# Minibinder designs against a putative Thermomonosporaceae monooxygenase

The starting design is a 69-residue minibinder that lies across the helical face of a putative monooxygenase from Thermomonosporaceae.

Target: MVRTVLKMRVREGCEGAFEDAWAEAAPKIRAHAGLLGQSLLREKDQPRTYMIMADWETVAHLEAFENSPVRQALSASLTPLREAAQKTILDDVGAREPAAPHGRNAQS

Starting design: RRRYRALLDLEYRNGGNYRYLFGPVIVSEEDFRQYLRFHAALARNPELGQDPEFRRRYQAFNRRLLRLQ

Co-folded model of the target and the binder:
């Protein structure tokens, strides 16, 4: 499993359009092979700082997405709305599940 | 660092030919010109990113572009 974190500084006034653009792309990204999860996050105390976090099954899946038309279309839509972007690719080097995932889910 | 410039460099490296702006993205010349109009408008007036009509038009454009992929 590899994780990507794309941290972005959104231009003042562009936050709504930025979130709209992500919302349009997210379903297509979710359909991409090997994606385990994704989130768009905003820092609570830095109102124009956003992060896209995504977990990928393998590096090969991530690389296939990075070269995909969906990835390029998302990048194009976000570019005029942001001042900066920085991507970090992370390995999971020490995480352990603290509890079994088999929980009671009938009521949830 | 130069994320925005990297996308522009892709456009620029194609000799100002915008047909390949998105690499593997399927885009008509008309849609590419529309993208450039959105980009130029936001460059001149970022506050358009708050304008409801602009947001609806940009969202619709991005939805169409993604549907073609």
């Amino acid at each position: 499993m590899v994780r990507t974190v794309l941290k972005m500084r959104v231009r003042e006034g562009c936050e709504g359009a930025f979130e709209d653009a992500w919302a349009e792309a997210a379903p297509k990204i979710r359909a991409h092979a090997g994606l385990l999860g994704q989130s768009l996050l905003r820092e609570k105390d830095q109102p124009r700082t956003y992060m896209i976090m995504a977990d990928w099954e393998t590096v090969a899946h991530l690389e296939a997405f990075e070269n995909s038309p969906v990835r390029q279309a998302l990048s194009a839509s976000l570019t005029p709305l942001r001042e900066a972007a920085q991507k970090t690719i992370l390995d999971d080097v020490g995480a352990r599940e603290p509890a079994a995932p088999h929980g009671r889910n009938a009521q949830s | 660092r130069r994320r925005y410039r990297a996308l522009l460099d892709l456009e620029y490296r194609n000799g100002g030919n915008y047909r390949y702006l998105f690499g593997p993205v399927i885009v008509s010349e008309e849609d590419f010109r529309q993208y450039l109009r959105f980009h130029a408008a936001l460059a001149r007036n970022p506050e358009l990113g708050q304008d409801p009509e602009f947001r609806r038009r940009y969202q619709a454009f991005n939805r169409r572009l993604l549907r073609l992929q």

The binder's helix 4 runs along the target's acidic D20 and E24, forming salt bridges through R55 and R63. Helix 2 covers the target's A76, P80 and L81, helix 3 meets its R11 and G13, and a loop rests against its P69, Q72 and A73.

All structures here are computed, and every statement about binding is a prediction from a modeled interface, not a measurement. Each design is compared with its parent, the best design up to that point.

## 1. H39→Q + R67→P

This design is a poorer predicted binder and cannot be placed reliably on the target. In the parent, H39 rests against the target's P80, while R67 only grazes its K28. Losing the histidine ring or putting proline into helix 4 could each be responsible.

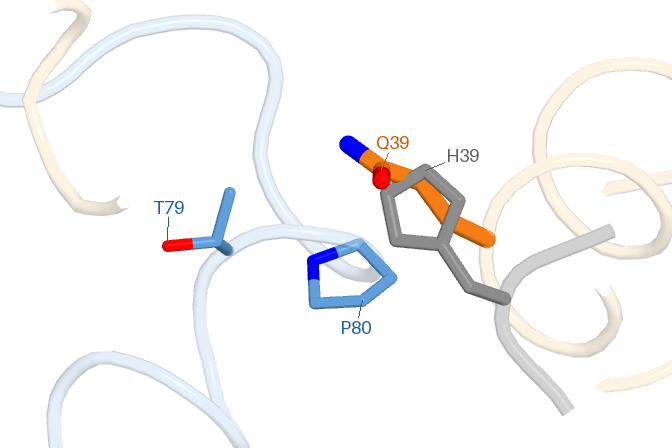
H39→Q near the target's T79 and P80, with the old side chain gray, the new one orange and target residues blue. Each close-up shows one of several predicted models, with close polar atoms joined by dashes; the discussion ignores those that don't recur across predictions.

## 2. P24→F

P24→F is predicted to weaken binding. The parent's proline sits against the target's P69 and Q72, and the variant's position is uncertain. A compact residue that stiffens the loop may suit this spot better than a large aromatic one.

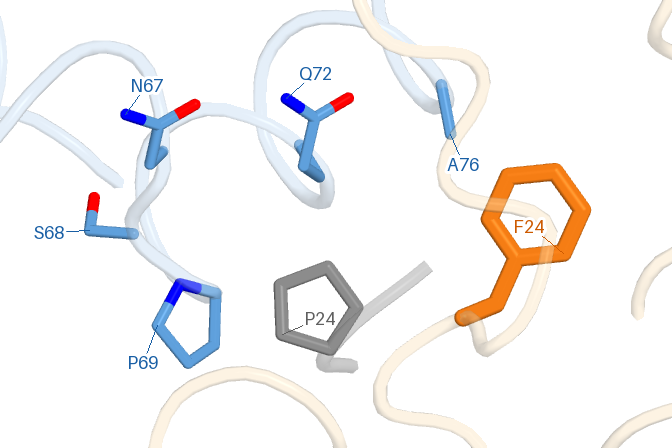
P24→F laid onto the parent's pose, near the target's P69, Q72 and A76.

## 3. Q59→R

Predicted binding is improved. Glutamine lies against the target's D20 and E24 and hydrogen-bonds to E24. Arginine touches both but trades that bond for a salt bridge with D20. Positive charge likely suits this acidic patch, even though the binder's L65 loses contact with the target's A73. The change is carried forward.

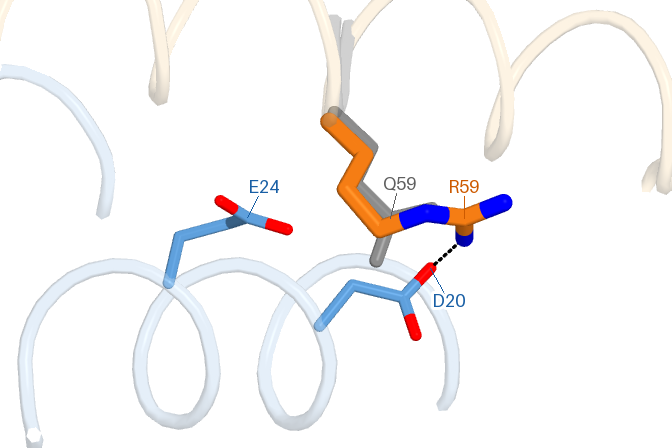
Q59→R beside the target's D20 and E24.

## 4. R19→N

This change is expected to hurt. Neither side chain keeps a consistent contact with the target, and the binder's L66 actually gains one with the target's K28. The contacts do not explain the result.

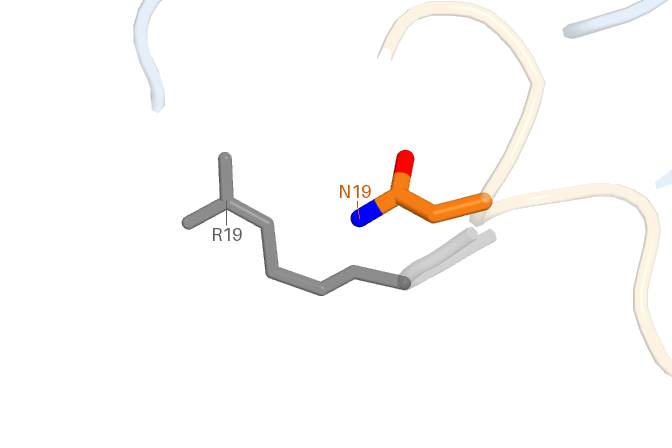
R19→N with the parent laid onto the new pose and no target residue close enough to draw.

## 5. R19→K + H39→N + R63→E

Predicted binding is sharply reduced, and no dependable placement emerges. R63→E turns the salt-bridge partner of the target's E24 into a like charge, a plausible source of repulsion. However, the ring that meets the target's P80 is also removed and loop position 19 is altered, so no single change can be blamed.

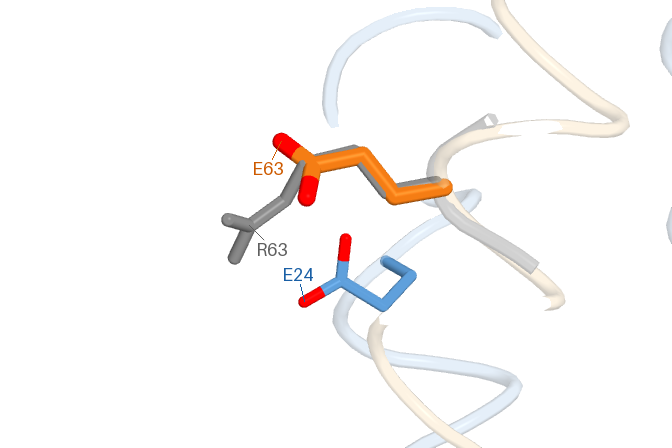
R63→E beside the target's E24.

## 6. R55→I

R55→I is predicted to weaken binding greatly. Arginine lies along the target's G16 and A17 and forms a salt bridge with its D20. The short, uncharged isoleucine makes no lasting contact, and the binder adopts a different pose, suggesting that R55 anchors the original one.

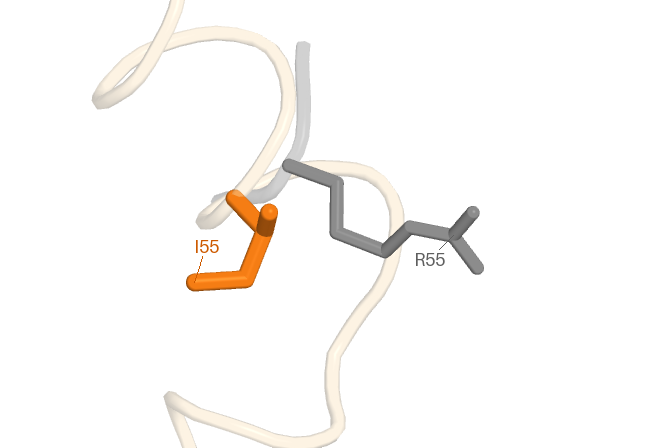
R55→I with the parent laid onto the new pose and no target residue close enough to draw.

## 7. Y20→I + L42→Y

This is a much poorer predicted binder, with no trustworthy pose. In the parent, Y20 only brushes the target's Q72, while L42 nestles against its P80 and L81 and makes a backbone hydrogen bond to its R11. A tyrosine hydroxyl may fit poorly at that nonpolar site, though the loop change could matter too.

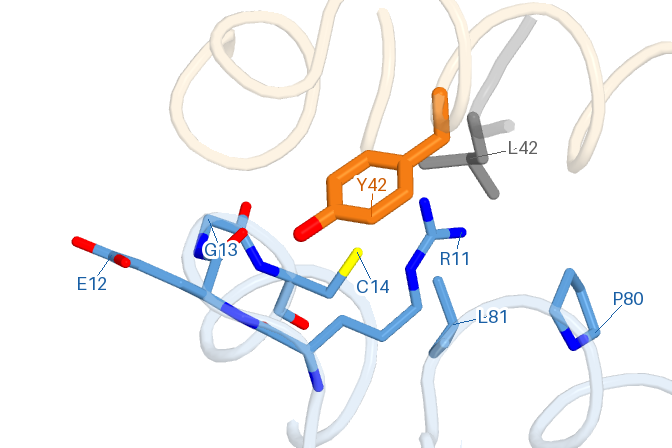
L42→Y laid onto the parent's pose, near the target's R11, C14, P80 and L81.

## 8. R19→Q + R55→K

The pair is expected to hurt badly, and the binder's placement becomes unclear. Lysine keeps the charge that R55 offers the target's D20 but lacks arginine's reach and broad hydrogen-bonding group. That may matter, but so may losing R19, whose replacement is already unfavorable in design 4.

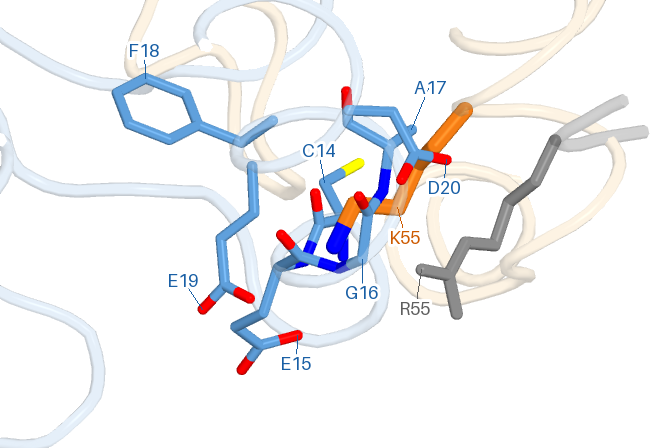
R55→K laid onto the parent's pose, near the target's G16, A17 and D20.

## 9. H39→V + G49→Q

Predicted binding falls steeply, leaving no well-defined complex. The parent's G49 makes a backbone-to-backbone hydrogen bond with the target's A17, a close approach that a side chain could obstruct. Valine also replaces the ring against the target's P80, and the two effects cannot be separated.

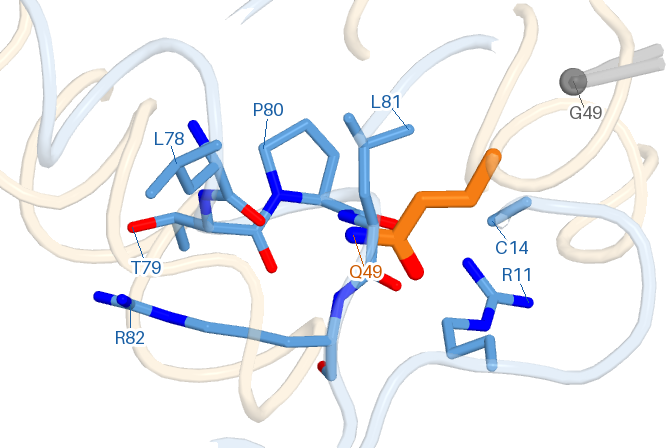
G49→Q laid onto the parent's pose, near the target's R11, C14, P80 and L81.

## 10. L21→I + L42→F + E47→Q

This design is a better predicted binder. F42 gives up leucine's backbone hydrogen bond to the target's R11 but extends its contacts from P80 and L81 to C14 and A17, as might suit a larger hydrophobic ring. L21 and E47 hardly reach the target, whereas I21 makes a backbone hydrogen bond to its Q72, and Q47 bonds to the backbone of its E12.

The binder's Y20, Y35 and L66 also gain contacts with the target's Q72, P80 and K28, respectively. Credit belongs to the changes as a group, and all three enter the new parent.

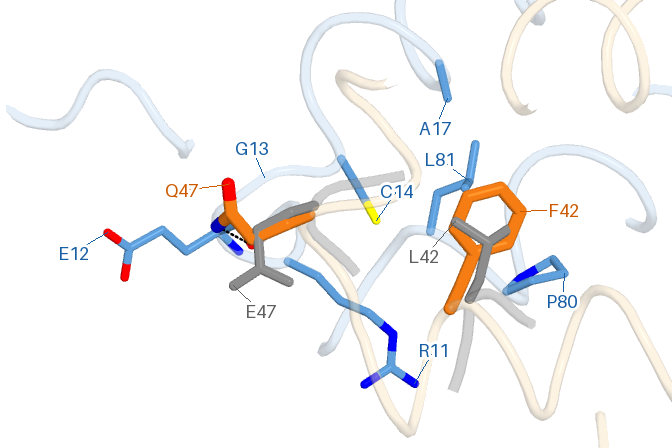
L42→F and E47→Q near the target's E12, C14, A17, P80 and L81.

## 11. R63→W

Predicted binding is greatly reduced. Arginine forms a salt bridge with the target's E24, which the neutral tryptophan only skims. The binder's Y35 also loses its hydrogen bond to the target's A76 backbone, and F42 loses the target's A17. The charge pair may therefore help seat the wider interface.

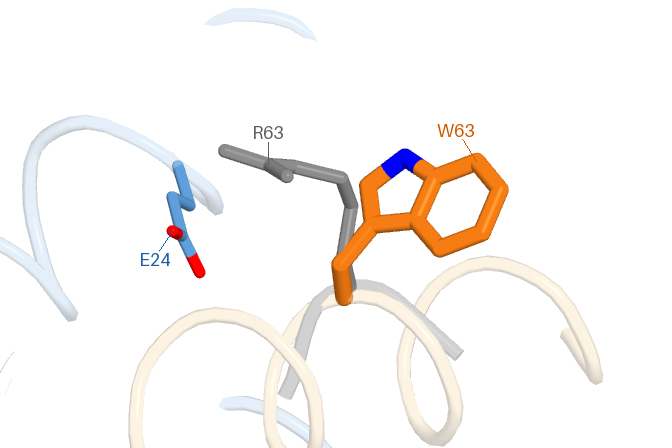
R63→W beside the target's E24.

## 12. P46→I + R55→T + N62→Q

These changes are predicted to weaken binding severely, and the pose is unresolved. In the parent, P46 touches the target's R11 and N62 its S77. Threonine cannot reproduce R55's salt bridge with the target's D20, which fits design 6, although the other changes may contribute.

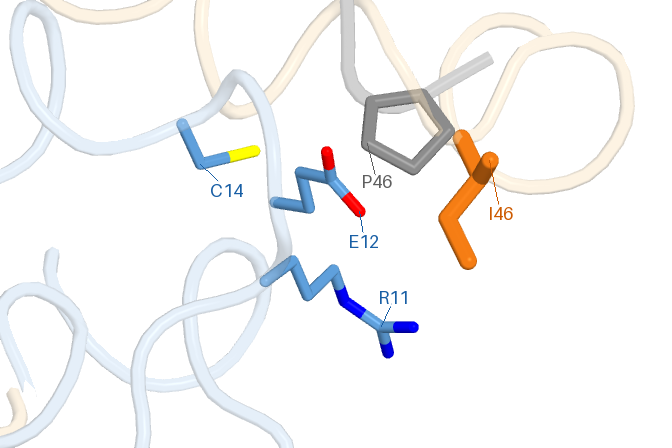
P46→I laid onto the parent's pose, near the target's R11, E12 and C14.

## 13. Q50→R + L66→R

The result is a far poorer predicted binder that finds no convincing position. The parent's Q50 sits against the target's G13, pairing backbones with it, and hydrogen-bonds to its E15. L66 fits among the target's E24, A25, K28 and A73. Arginine at 66 could crowd the alanines or repel the lysine, but neither change is tested alone.

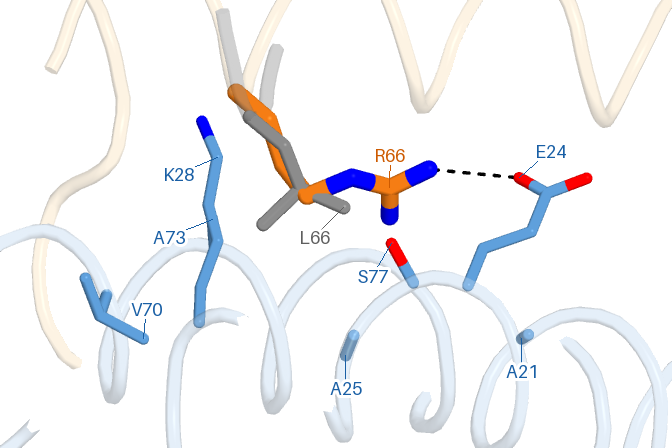
L66→R among the target's E24, A25, K28 and A73.

## 14. F42→D + R63→N

This combination is expected to hurt considerably, and the model cannot settle on a placement. Aspartate brings charge to where F42 covers the target's largely nonpolar C14, A17, P80 and L81. Asparagine cannot keep R63's salt bridge with the target's E24. Either could account for the drop.

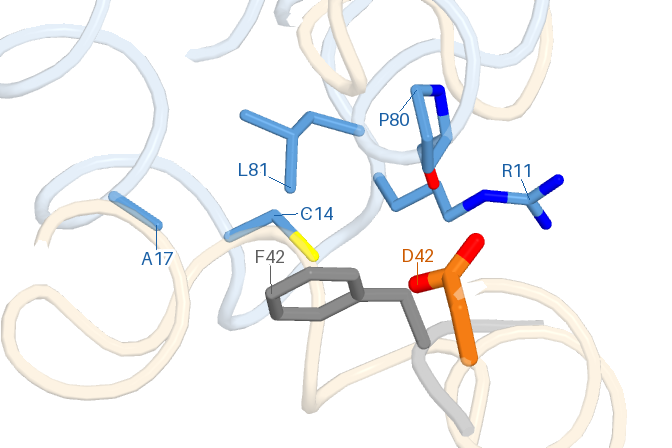
F42→D laid onto the parent's pose, near the target's C14, A17, P80 and L81.

## 15. R55→Y

R55→Y makes a much poorer predicted binder, with its pose in doubt. Tyrosine is large and can hydrogen-bond, but has no positive charge for the target's D20. Together with design 6, this suggests that neither hydrophobicity nor bulk can stand in for the arginine.

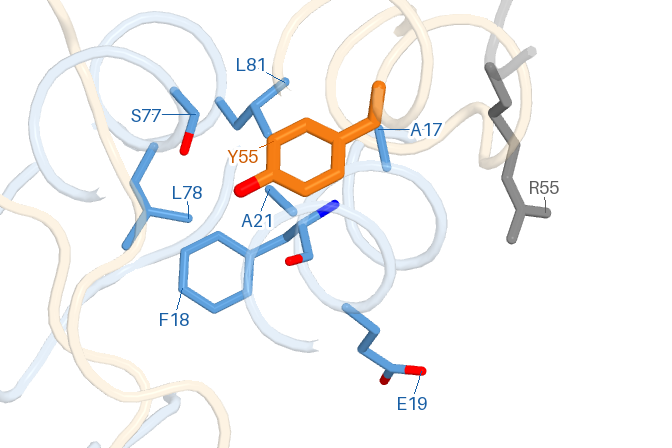
R55→Y laid onto the parent's pose, near the target's A17, A21, S77 and L81.

## 16. N62→F

Predicted binding is essentially unchanged. Asparagine touches the target's S77, while phenylalanine also reaches its A21, E24, A25, A73 and L74. The ring evidently fits, but the wider contact brings no clear predicted gain, so the parent keeps N62.

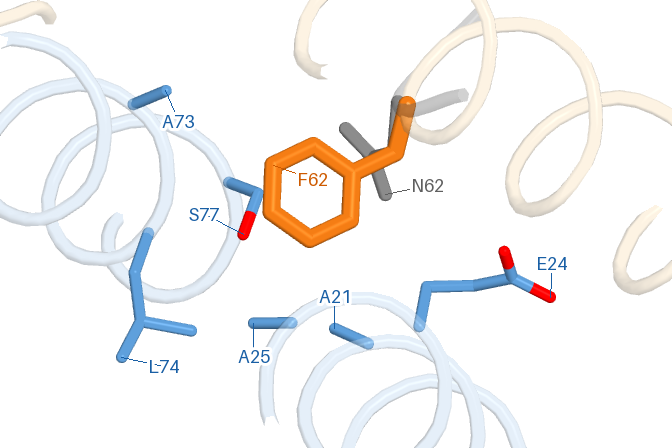
N62→F among the target's A21, E24, A25, A73, L74 and S77.

## 17. A43→S + R67→E

The pair is predicted to strengthen binding. Serine, like alanine, only grazes the target's R11. R67 has no persistent contact, while E67 comes just within reach of the target's K28, where opposite charges may help. The binder's F22 gains contact with the target's A76, but Y20 loses the target's Q72 and F42 its C14. These small shifts do not clearly explain the gain. Both changes are kept.

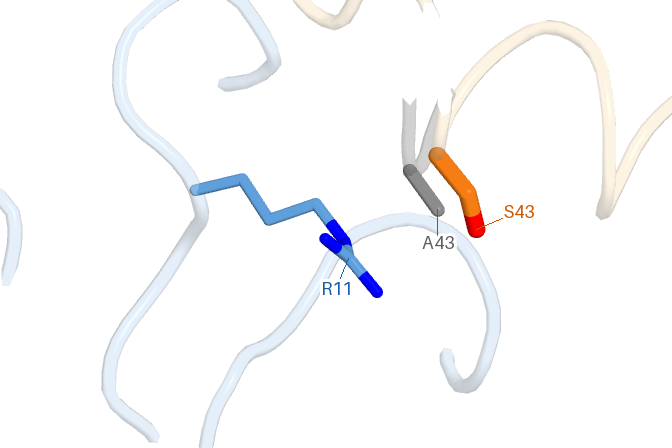
A43→S beside the target's R11.

## The final design

Design 17 is the best overall, carrying L21→I + L42→F + A43→S + E47→Q + Q59→R + R67→E. It is a far better predicted binder than the start, and its interface is modeled with confidence.

Final design: RRRYRALLDLEYRNGGNYRYIFGPVIVSEEDFRQYLRFHAAFSRNPQLGQDPEFRRRYRAFNRRLLELQ

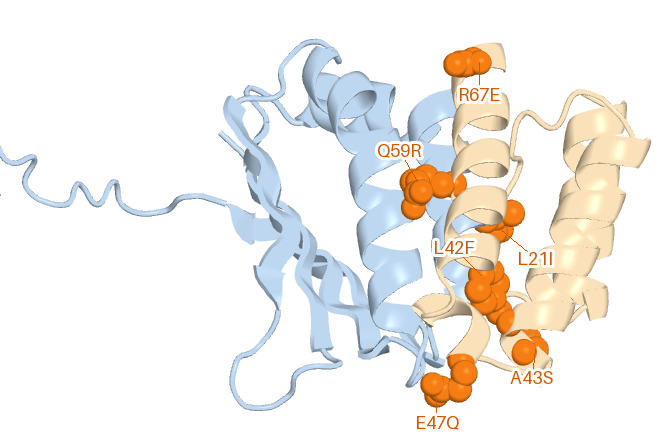
The final complex, with the target pale blue, the binder pale orange and side chains that differ from the start as orange spheres.

## What this target wants

The predictions favor arginines along the binder's helix 4: R55 and R59 for the target's D20, and R63 for its E24. Single changes support all three, and they argue strongly against neutral replacements at 55 and 63.

Designs that gain in predicted binding keep a hydrophobic residue at 42, ultimately phenylalanine, against the target's P80 and L81, with the binder's H39, Y35 and Y58 around the same patch. They also keep L66 against the target's A25 and A73, and G49 and Q50 bonded to the target's backbone at A17 and G13. Designs that put polar groups at 42, charge at 66, a side chain at 49 or a replacement at 39 all fare worse, though always alongside other changes.

In the binder's loop, the predictions favor compact P24 over phenylalanine, and R19 over asparagine despite its lack of steady contact. Position 62 tolerates either asparagine or phenylalanine, so added contact alone is not expected to make a better binder.